Nanobody mutants against an Emticicia TlpA family protein disulfide reductase

Target, the reductase or possibly one domain of it: MCKSLSLKKIRFNIDELISTGQRVKTLTEILNNQLTYIDFWASWCVPCRQEMPDSKKLAIDYKNKGINFVYISMDHNPVAWQKAIKQIGLSETHNYLLPKGNDSEIAKKLKIVAIPRYIIMDKEGRIVNSDAPRPSDPKIREVFDDMLKK

Starting nanobody, numbered sequentially like the target: QVQLVESGGGLVQAGGSLRLSCAASERLSSNYAMGWFRQAPGKEREFVAAISWSGSSTDYADSVKGRFTISRDNNKNTISLQMNSLKPEDTAVYYCAAWRYDPKGNVVFLSFHWGQGTQVTVSS

Backbone model:
């Protein structure tokens, strides 16, 4: 069943996200004024990590087409998060930590009960797709291509 | 309600070995995986190893890869962690865990079951 939160603006300014450079960011800042594909993952999540090769290829294929790729870790252990980034080769991507993990306001409002979870937001922070296809699913490319024609 | 009971912890000199075991109080369904996490004093709990229901798929934290081996017995109720070449930084309380995958293969947060933990101390 597809649960639509399409075109509803979600306000997430209560939660603070931490970049790899240890700077605090808001959700609005990480959208970088672009259509954004958000990957909610954790270092201990095997199926999340199994998607990362396809995710990296997807990001390369769309890097100059106006889609921002963002990885939000729900790890409570920041050391494990940083080690996993290096191990799976995400150092060149936009990585953030959500220190409260599944207890965060973001996770509650998006009803993130299982990971990996993929969400597409527009540049204004509206949820365009609250349960987007995973990187290994070819449907994600159809979704991106359709959105980019608009 | 499933209970997980760890055993096999203790004191060992650096370079030594220990084998931990974890038994589930009842049979877990085939959509469950099991594994080990650990928590050193003053640190957050961290992932160590995981094994699928069938035993065919395993995963390890980089810090233990090549030294630790996770296994699951034939009845699927017990997992073990063989810990070789132990280092002082392996000192922690080791927790057995079990968690469920949803039909999409995603890890369900509220499905985690945890054991009480077993202390492993590695002296230099």

All structures here come from modelling, and the effects on binding are predictions drawn from those models rather than measurements.

1. The first baseline is the starting nanobody, and this mutant gives it isoleucine in place of Asp59, tyrosine in place of Asp102 and isoleucine in place of Phe109. Asp59 contacts the target's Val46 and forms a salt bridge with its Arg49, while Asp102 grazes its Ala114. Phe109, in CDR3, nestles among the target's Trp44, Met74, Asn102 and Ile112 through Ile115, with a backbone hydrogen bond to Val113. Computed binding goes down sharply, and no reliable pose emerges. Losing both a charge pair and a well-packed ring could explain it.

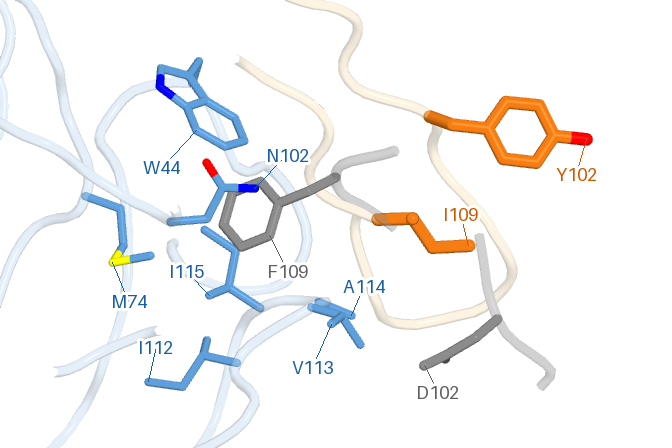
Ile109 and Tyr102 near target Trp44, Met74 and Ile112 through Ile115, with old side chains gray, new ones orange and target residues blue. Dashes in these pictures mark polar contacts in a single prediction; the text goes by what most predictions agree on, which may be fewer bonds.

2. The only change is isoleucine in place of Ala33, a CDR1 residue without steady target contact. Predicted binding is much weaker, and the model cannot place the nanobody reliably. No direct contact explains this, though the larger side chain may disturb neighboring loops.

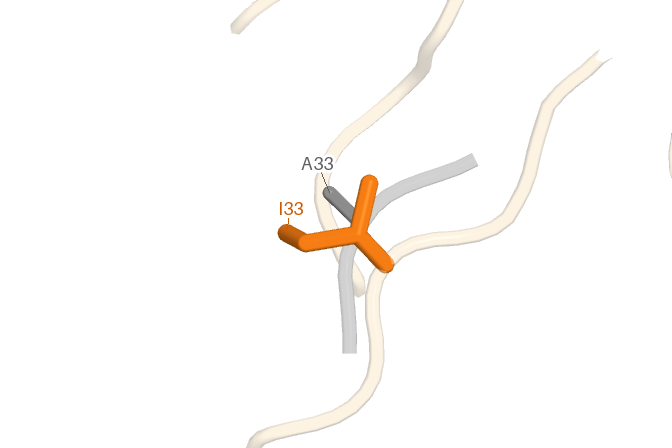
Isoleucine in place of Ala33, with no target residue close enough to draw.

3. This mutant has leucine in place of Asp59, valine in place of Lys104 and isoleucine in place of Val107. Asp59 pairs with target Arg49, and Lys104 with target Asp131. Val107 lies against the target's Trp44 and Pro47 and hydrogen bonds to Ile115, backbone to backbone. The combination is predicted to weaken binding greatly, leaving the pose uncertain. Trading two salt bridges for hydrophobic side chains is a plausible cause.

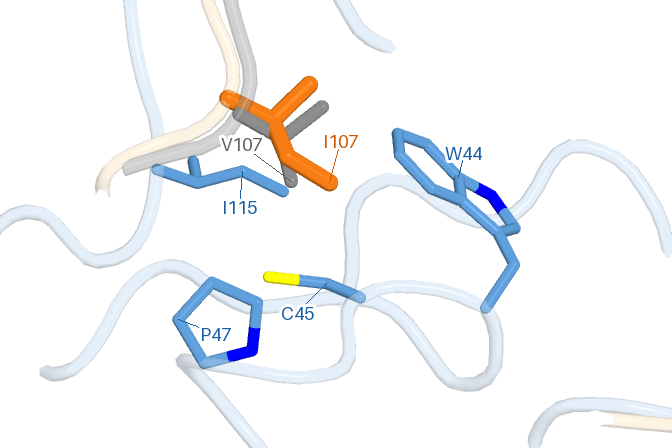
Isoleucine in place of Val107, with target Trp44, Cys45, Pro47 and Ile115.

4. Here there is glutamate in place of Asn106, which rests on the target's Ala114, Ile115 and Pro116 and hydrogen bonds to Arg134 and the Pro116 backbone. Computed binding goes down steeply, with no convincing pose. Glutamate might seem a good partner for arginine, but it is longer than asparagine and its side chain cannot donate a hydrogen bond to the proline carbonyl, which may matter more.

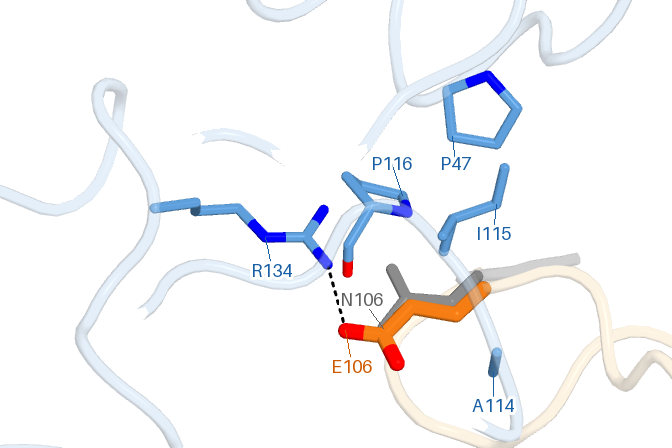
Glutamate in place of Asn106, with target Ala114, Ile115, Pro116 and Arg134.

5. CDR3 gets phenylalanine in place of Gly105, valine in place of Asn106 and phenylalanine in place of Val108. Gly105 brushes target Pro47, Val108 brushes target Val113 and Ala114, and Asn106 bonds to target Pro116 and Arg134. Predicted binding is far weaker and the docking is unresolved. Valine lacks the polar amide, and two added rings may crowd the loop.

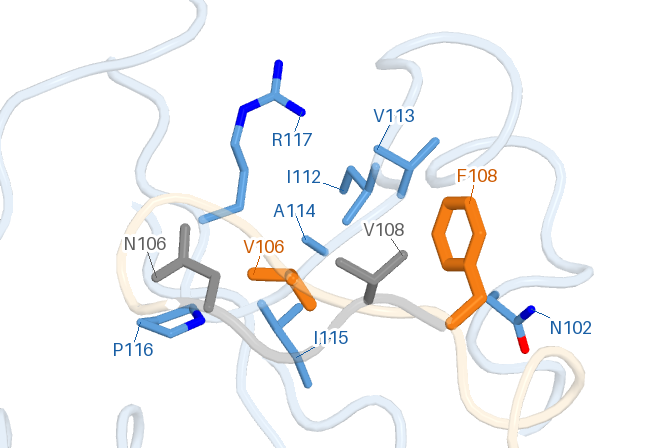
Val106 and Phe108, laid onto the baseline's pose, near target Ile112 through Arg117.

6. Next comes proline in place of the nanobody's Phe112, which leans on target Trp44. This is predicted to weaken binding severely, and no dependable complex results. Proline removes the aromatic ring and restricts the backbone, either of which could unsettle the end of CDR3.

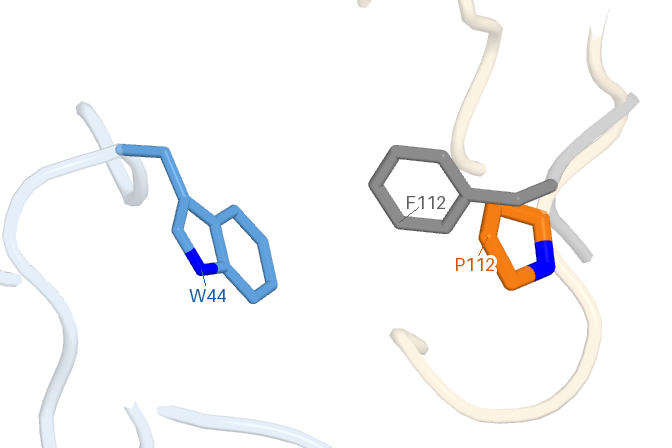
Proline in place of Phe112, beside target Trp44.

7. The changes are glutamate in place of Gly105, which just reaches target Pro47, and proline in place of Phe109, which fills the pocket by target Trp44 and bonds to Val113. Computed binding goes down a long way, without a settled pose. Proline is the likelier culprit, since it fills little space and has no backbone NH for pairing with a strand, but the two changes are not separated.

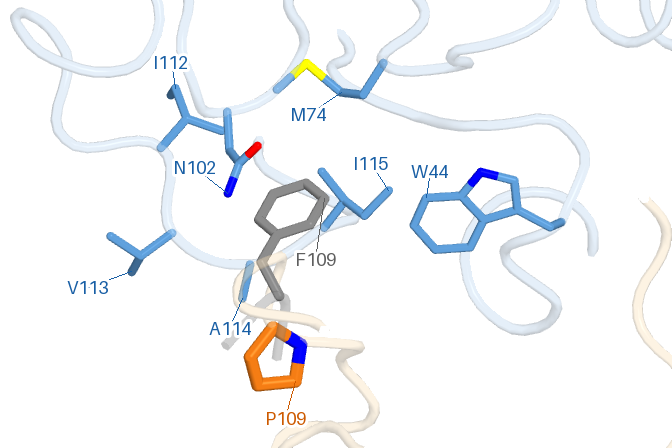
Proline in place of Phe109, with target Trp44, Met74, Val113 and Ile115.

8. This mutant carries leucine in place of Phe109, the residue in the pocket lined by the target's Trp44, Met74 and Ile115. Predicted binding is stronger, and it becomes the baseline. Leucine keeps the backbone bond to Val113 and all the packing except that on Ala114. A smaller, flexible hydrophobic side chain may fit this pocket more comfortably.

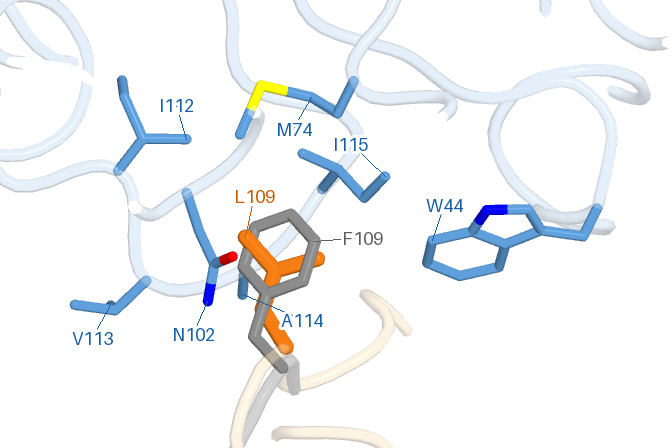
Leucine in place of Phe109, among target Trp44, Met74, Asn102 and Ile112 through Ile115.

9. Now there is isoleucine in place of Leu109, the pocket residue, and leucine in place of Phe112, which touches target Trp44. Computed binding goes down. Ile109 picks up the target's Ala114 but misses Met74, while Leu112 still reaches Trp44. The nanobody's Phe47 moves from target Trp44 to Val46, and its Asp59 and Asp62 lose the Arg49 salt bridge and the Gln87 contact. Branching nearer the backbone at 109, or losing the ring at 112, may alter how the whole nanobody sits.

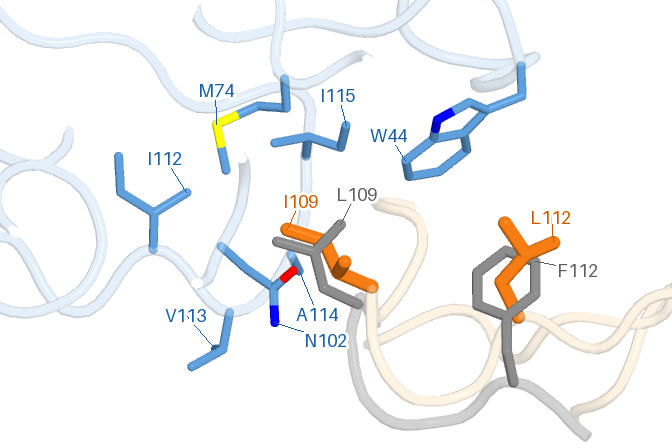
Ile109 and Leu112, with target Trp44, Met74 and Ile112 through Ile115.

10. The Leu109 baseline receives isoleucine in place of Ala33, which has no lasting target contact. The change is predicted to weaken binding. Ile33 has no steady contact either, yet the nanobody's Glu44 leaves target Asn77 for Arg49 and Lys83, its Phe47 loses target Trp44, and its Asp59 loses target Val46. The effect looks indirect.

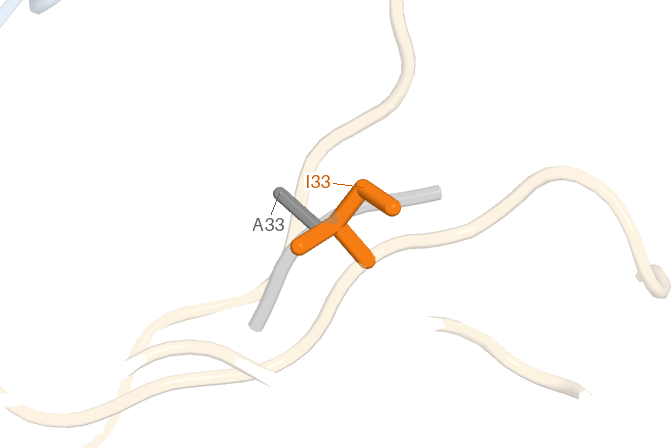
Isoleucine in place of Ala33, with no target residue in drawing range.

11. The change is histidine in place of Phe112, a partner of target Trp44. Predicted binding is much weaker. His112 still touches Trp44, but the nanobody's Val107 no longer does, and its Phe47 gains target Val46. A smaller, polar ring probably supports the hydrophobic cluster around the tryptophan less well.

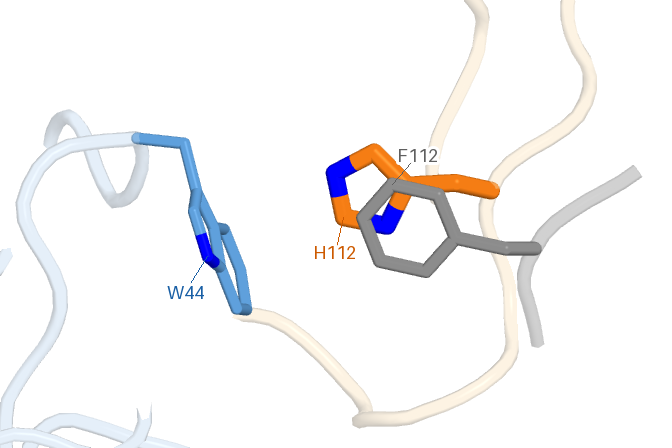
Histidine in place of Phe112, beside target Trp44.

12. This mutant has glycine in place of Asp59, serine in place of Asp102 and arginine in place of Leu109. The old residues respectively pair with target Arg49, skim target Ala114 and fill the pocket. Computed binding goes down heavily, and the model finds no trustworthy arrangement. Pushing a charge into a mostly hydrophobic pocket while deleting a salt bridge is likely costly.

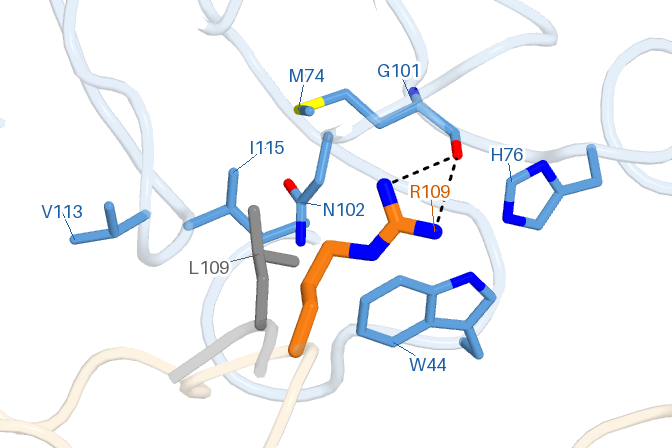
Arginine in place of Leu109, with target Trp44, Met74, His76 and Ile115.

13. The changes are isoleucine in place of Val107, which contacts target Trp44 and Pro47, and phenylalanine in place of Leu109 in the pocket. Together they are predicted to weaken binding greatly. Both backbone bonds survive, Ile107 adds target Cys45, and Phe109 regains target Ala114. The contacts do not explain the drop, although two larger side chains may fit too tightly in this pose.

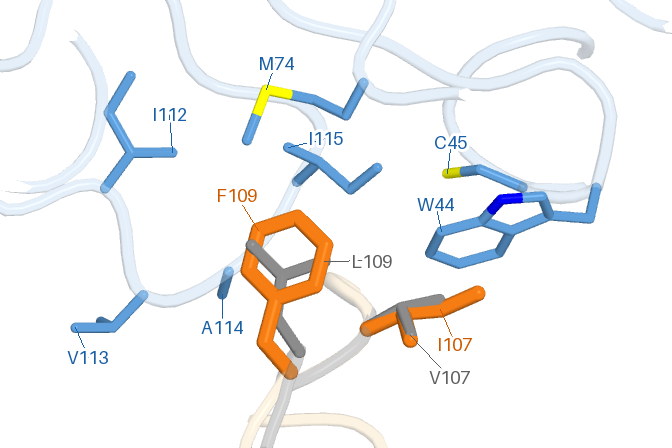
Ile107 and Phe109, with target Trp44, Cys45, Met74 and Ile115.

14. This mutant combines isoleucine in place of Ala33, which lacks steady target contact, with lysine in place of Gly105, which grazes target Pro47. Computed binding goes up, and both changes enter the baseline. The pose shifts: the Lys105 backbone bonds to target Arg134, and the nanobody's Glu44 and Glu46 gain target His76 and Asn77, respectively. Lys104 loses its salt bridge, and Asn106 gives up target Ile115 and its bond to Pro116 while gaining Pro47. Ile33 still has no steady contact and was unfavorable alone in mutant 10, so Lys105 makes the difference, perhaps by reshaping the loop.

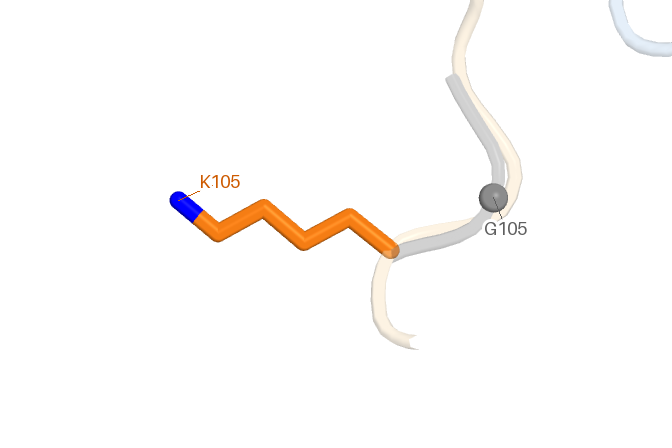
Lysine in place of Gly105, with no target residue near enough to show.

15. Here there is tryptophan in place of Asp59, which touches target Val46 and pairs with Arg49. Predicted binding is far weaker. Trp59 keeps the Val46 contact but cannot form the salt bridge, suggesting that charge is worth more here than hydrophobic bulk.

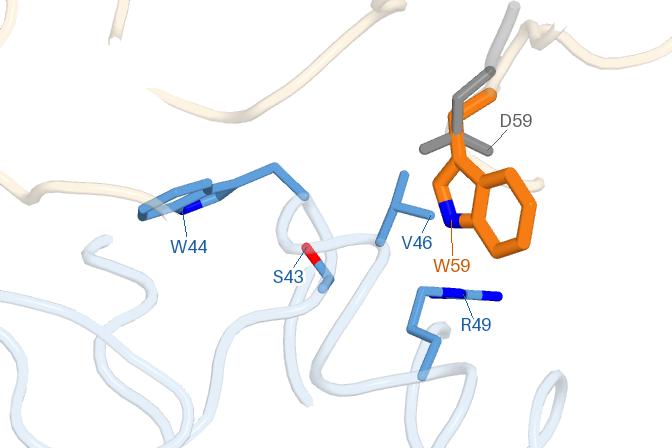
Tryptophan in place of Asp59, with target Ser43, Trp44, Val46 and Arg49.

16. CDR3 gets serine in place of Asn106, isoleucine in place of Val107 and phenylalanine in place of Leu109. In the shifted pose, Asn106 touches target Pro47 and bonds through its backbone to Arg134, Val107 rests on target Ala114 through Pro116, and Leu109 touches just Ala114. The set is predicted to strengthen binding and becomes the baseline. Ser106 keeps the Arg134 bond without touching Pro47, Ile107 lies on Ala114 and Ile115, and Phe109 stays on Ala114. The loop sits one residue along from where it began, with Val108 bonding to target Ile115 and Leu110 in the pocket. That may be why the pair from mutant 13 is now tolerated, though no single change can be credited.

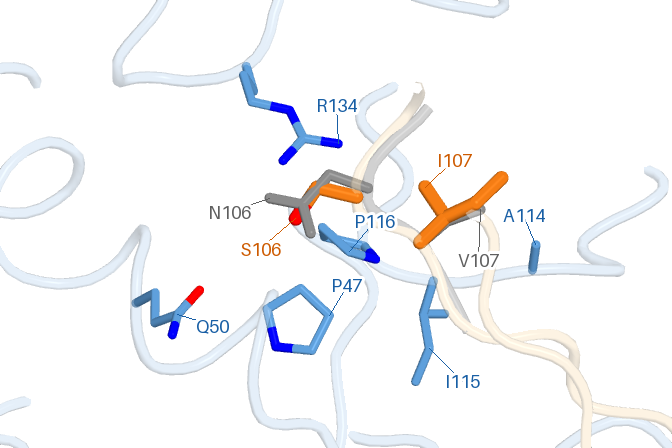
Ile107 and Ser106, with target Pro47, Ala114, Ile115, Pro116 and Arg134.

17. The changes are methionine in place of Ser106, whose backbone bonds to target Arg134, and leucine in place of Phe112, which lies on target Trp44. Computed binding goes down sharply. Both contacts persist and Met106 adds target Pro47, but the nanobody's Asp59 loses target Val46 and Arg49, and its Glu44 loses a backbone bond to target Asn77. Either change might tilt the nanobody away from those partners.

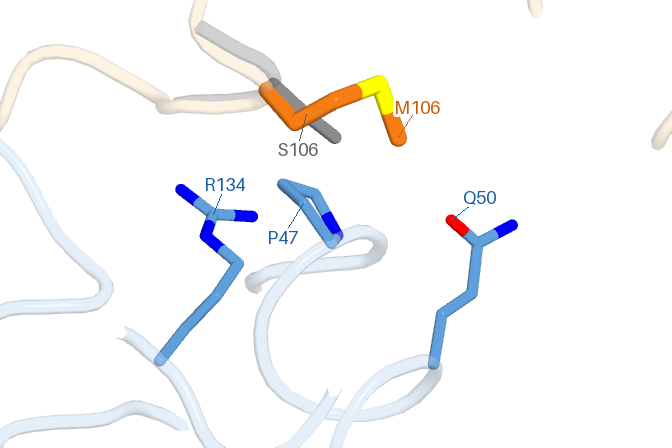
Methionine in place of Ser106, with target Pro47, Gln50 and Arg134.

18. This mutant has histidine in place of Tyr101, which brushes target Pro47, and methionine in place of Phe112, on target Trp44. Predicted binding is much weaker. Neither new residue holds a steady contact, and the nanobody's Glu44 loses its bond to target Asn77. Thinner packing around Trp44 is a likely contributor.

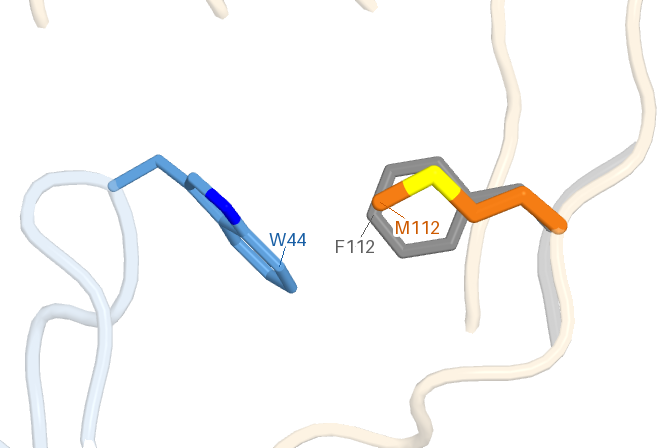
Methionine in place of Phe112, near target Trp44.

The best design overall is mutant 16, with a confidently modelled interface and far stronger predicted binding than the start. It carries Ile33, Lys105, Ser106 and Ile107, with position 109 back to phenylalanine.

Final nanobody: QVQLVESGGGLVQAGGSLRLSCAASERLSSNYIMGWFRQAPGKEREFVAAISWSGSSTDYADSVKGRFTISRDNNKNTISLQMNSLKPEDTAVYYCAAWRYDPKKSIVFLSFHWGQGTQVTVSS

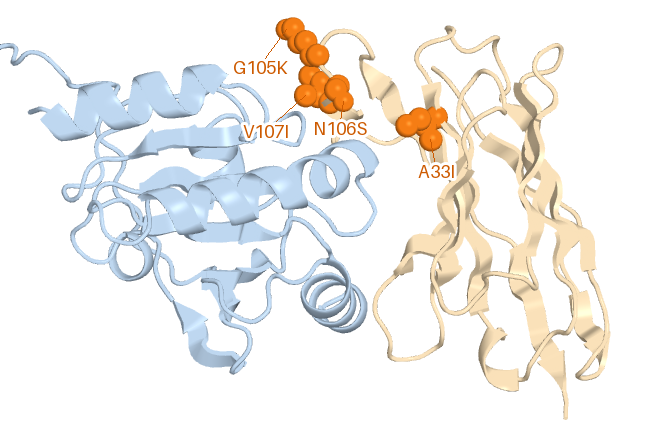
The final complex, target pale blue and nanobody pale orange, with side chains that differ from the start as orange spheres.

The predictions favor a hydrophobic collar around the target's Trp44, supplied by the nanobody's Phe37, Phe47, Val108, Leu110 and Phe112. They also favor a CDR3 backbone that pairs with target Val113 and Ile115 and bonds to Arg134. Leucine suits the adjoining pocket, whether it comes from position 109 or, after the shift, 110. At the edges, the nanobody's Asp59 provides a negative charge for target Arg49, its Glu44 and Glu46 meet target Asn77, and its Asp62 hydrogen bonds to target Gln87.

Every mutant that replaces Asp59 or Phe112 has weaker predicted binding, so keep the acid and the aromatic ring. The predictions also argue against proline or charge in the pocket, and lean toward a small polar residue at nanobody position 106. Check the loop's register before reusing a change, because the same position can face a different part of the target once the pose moves.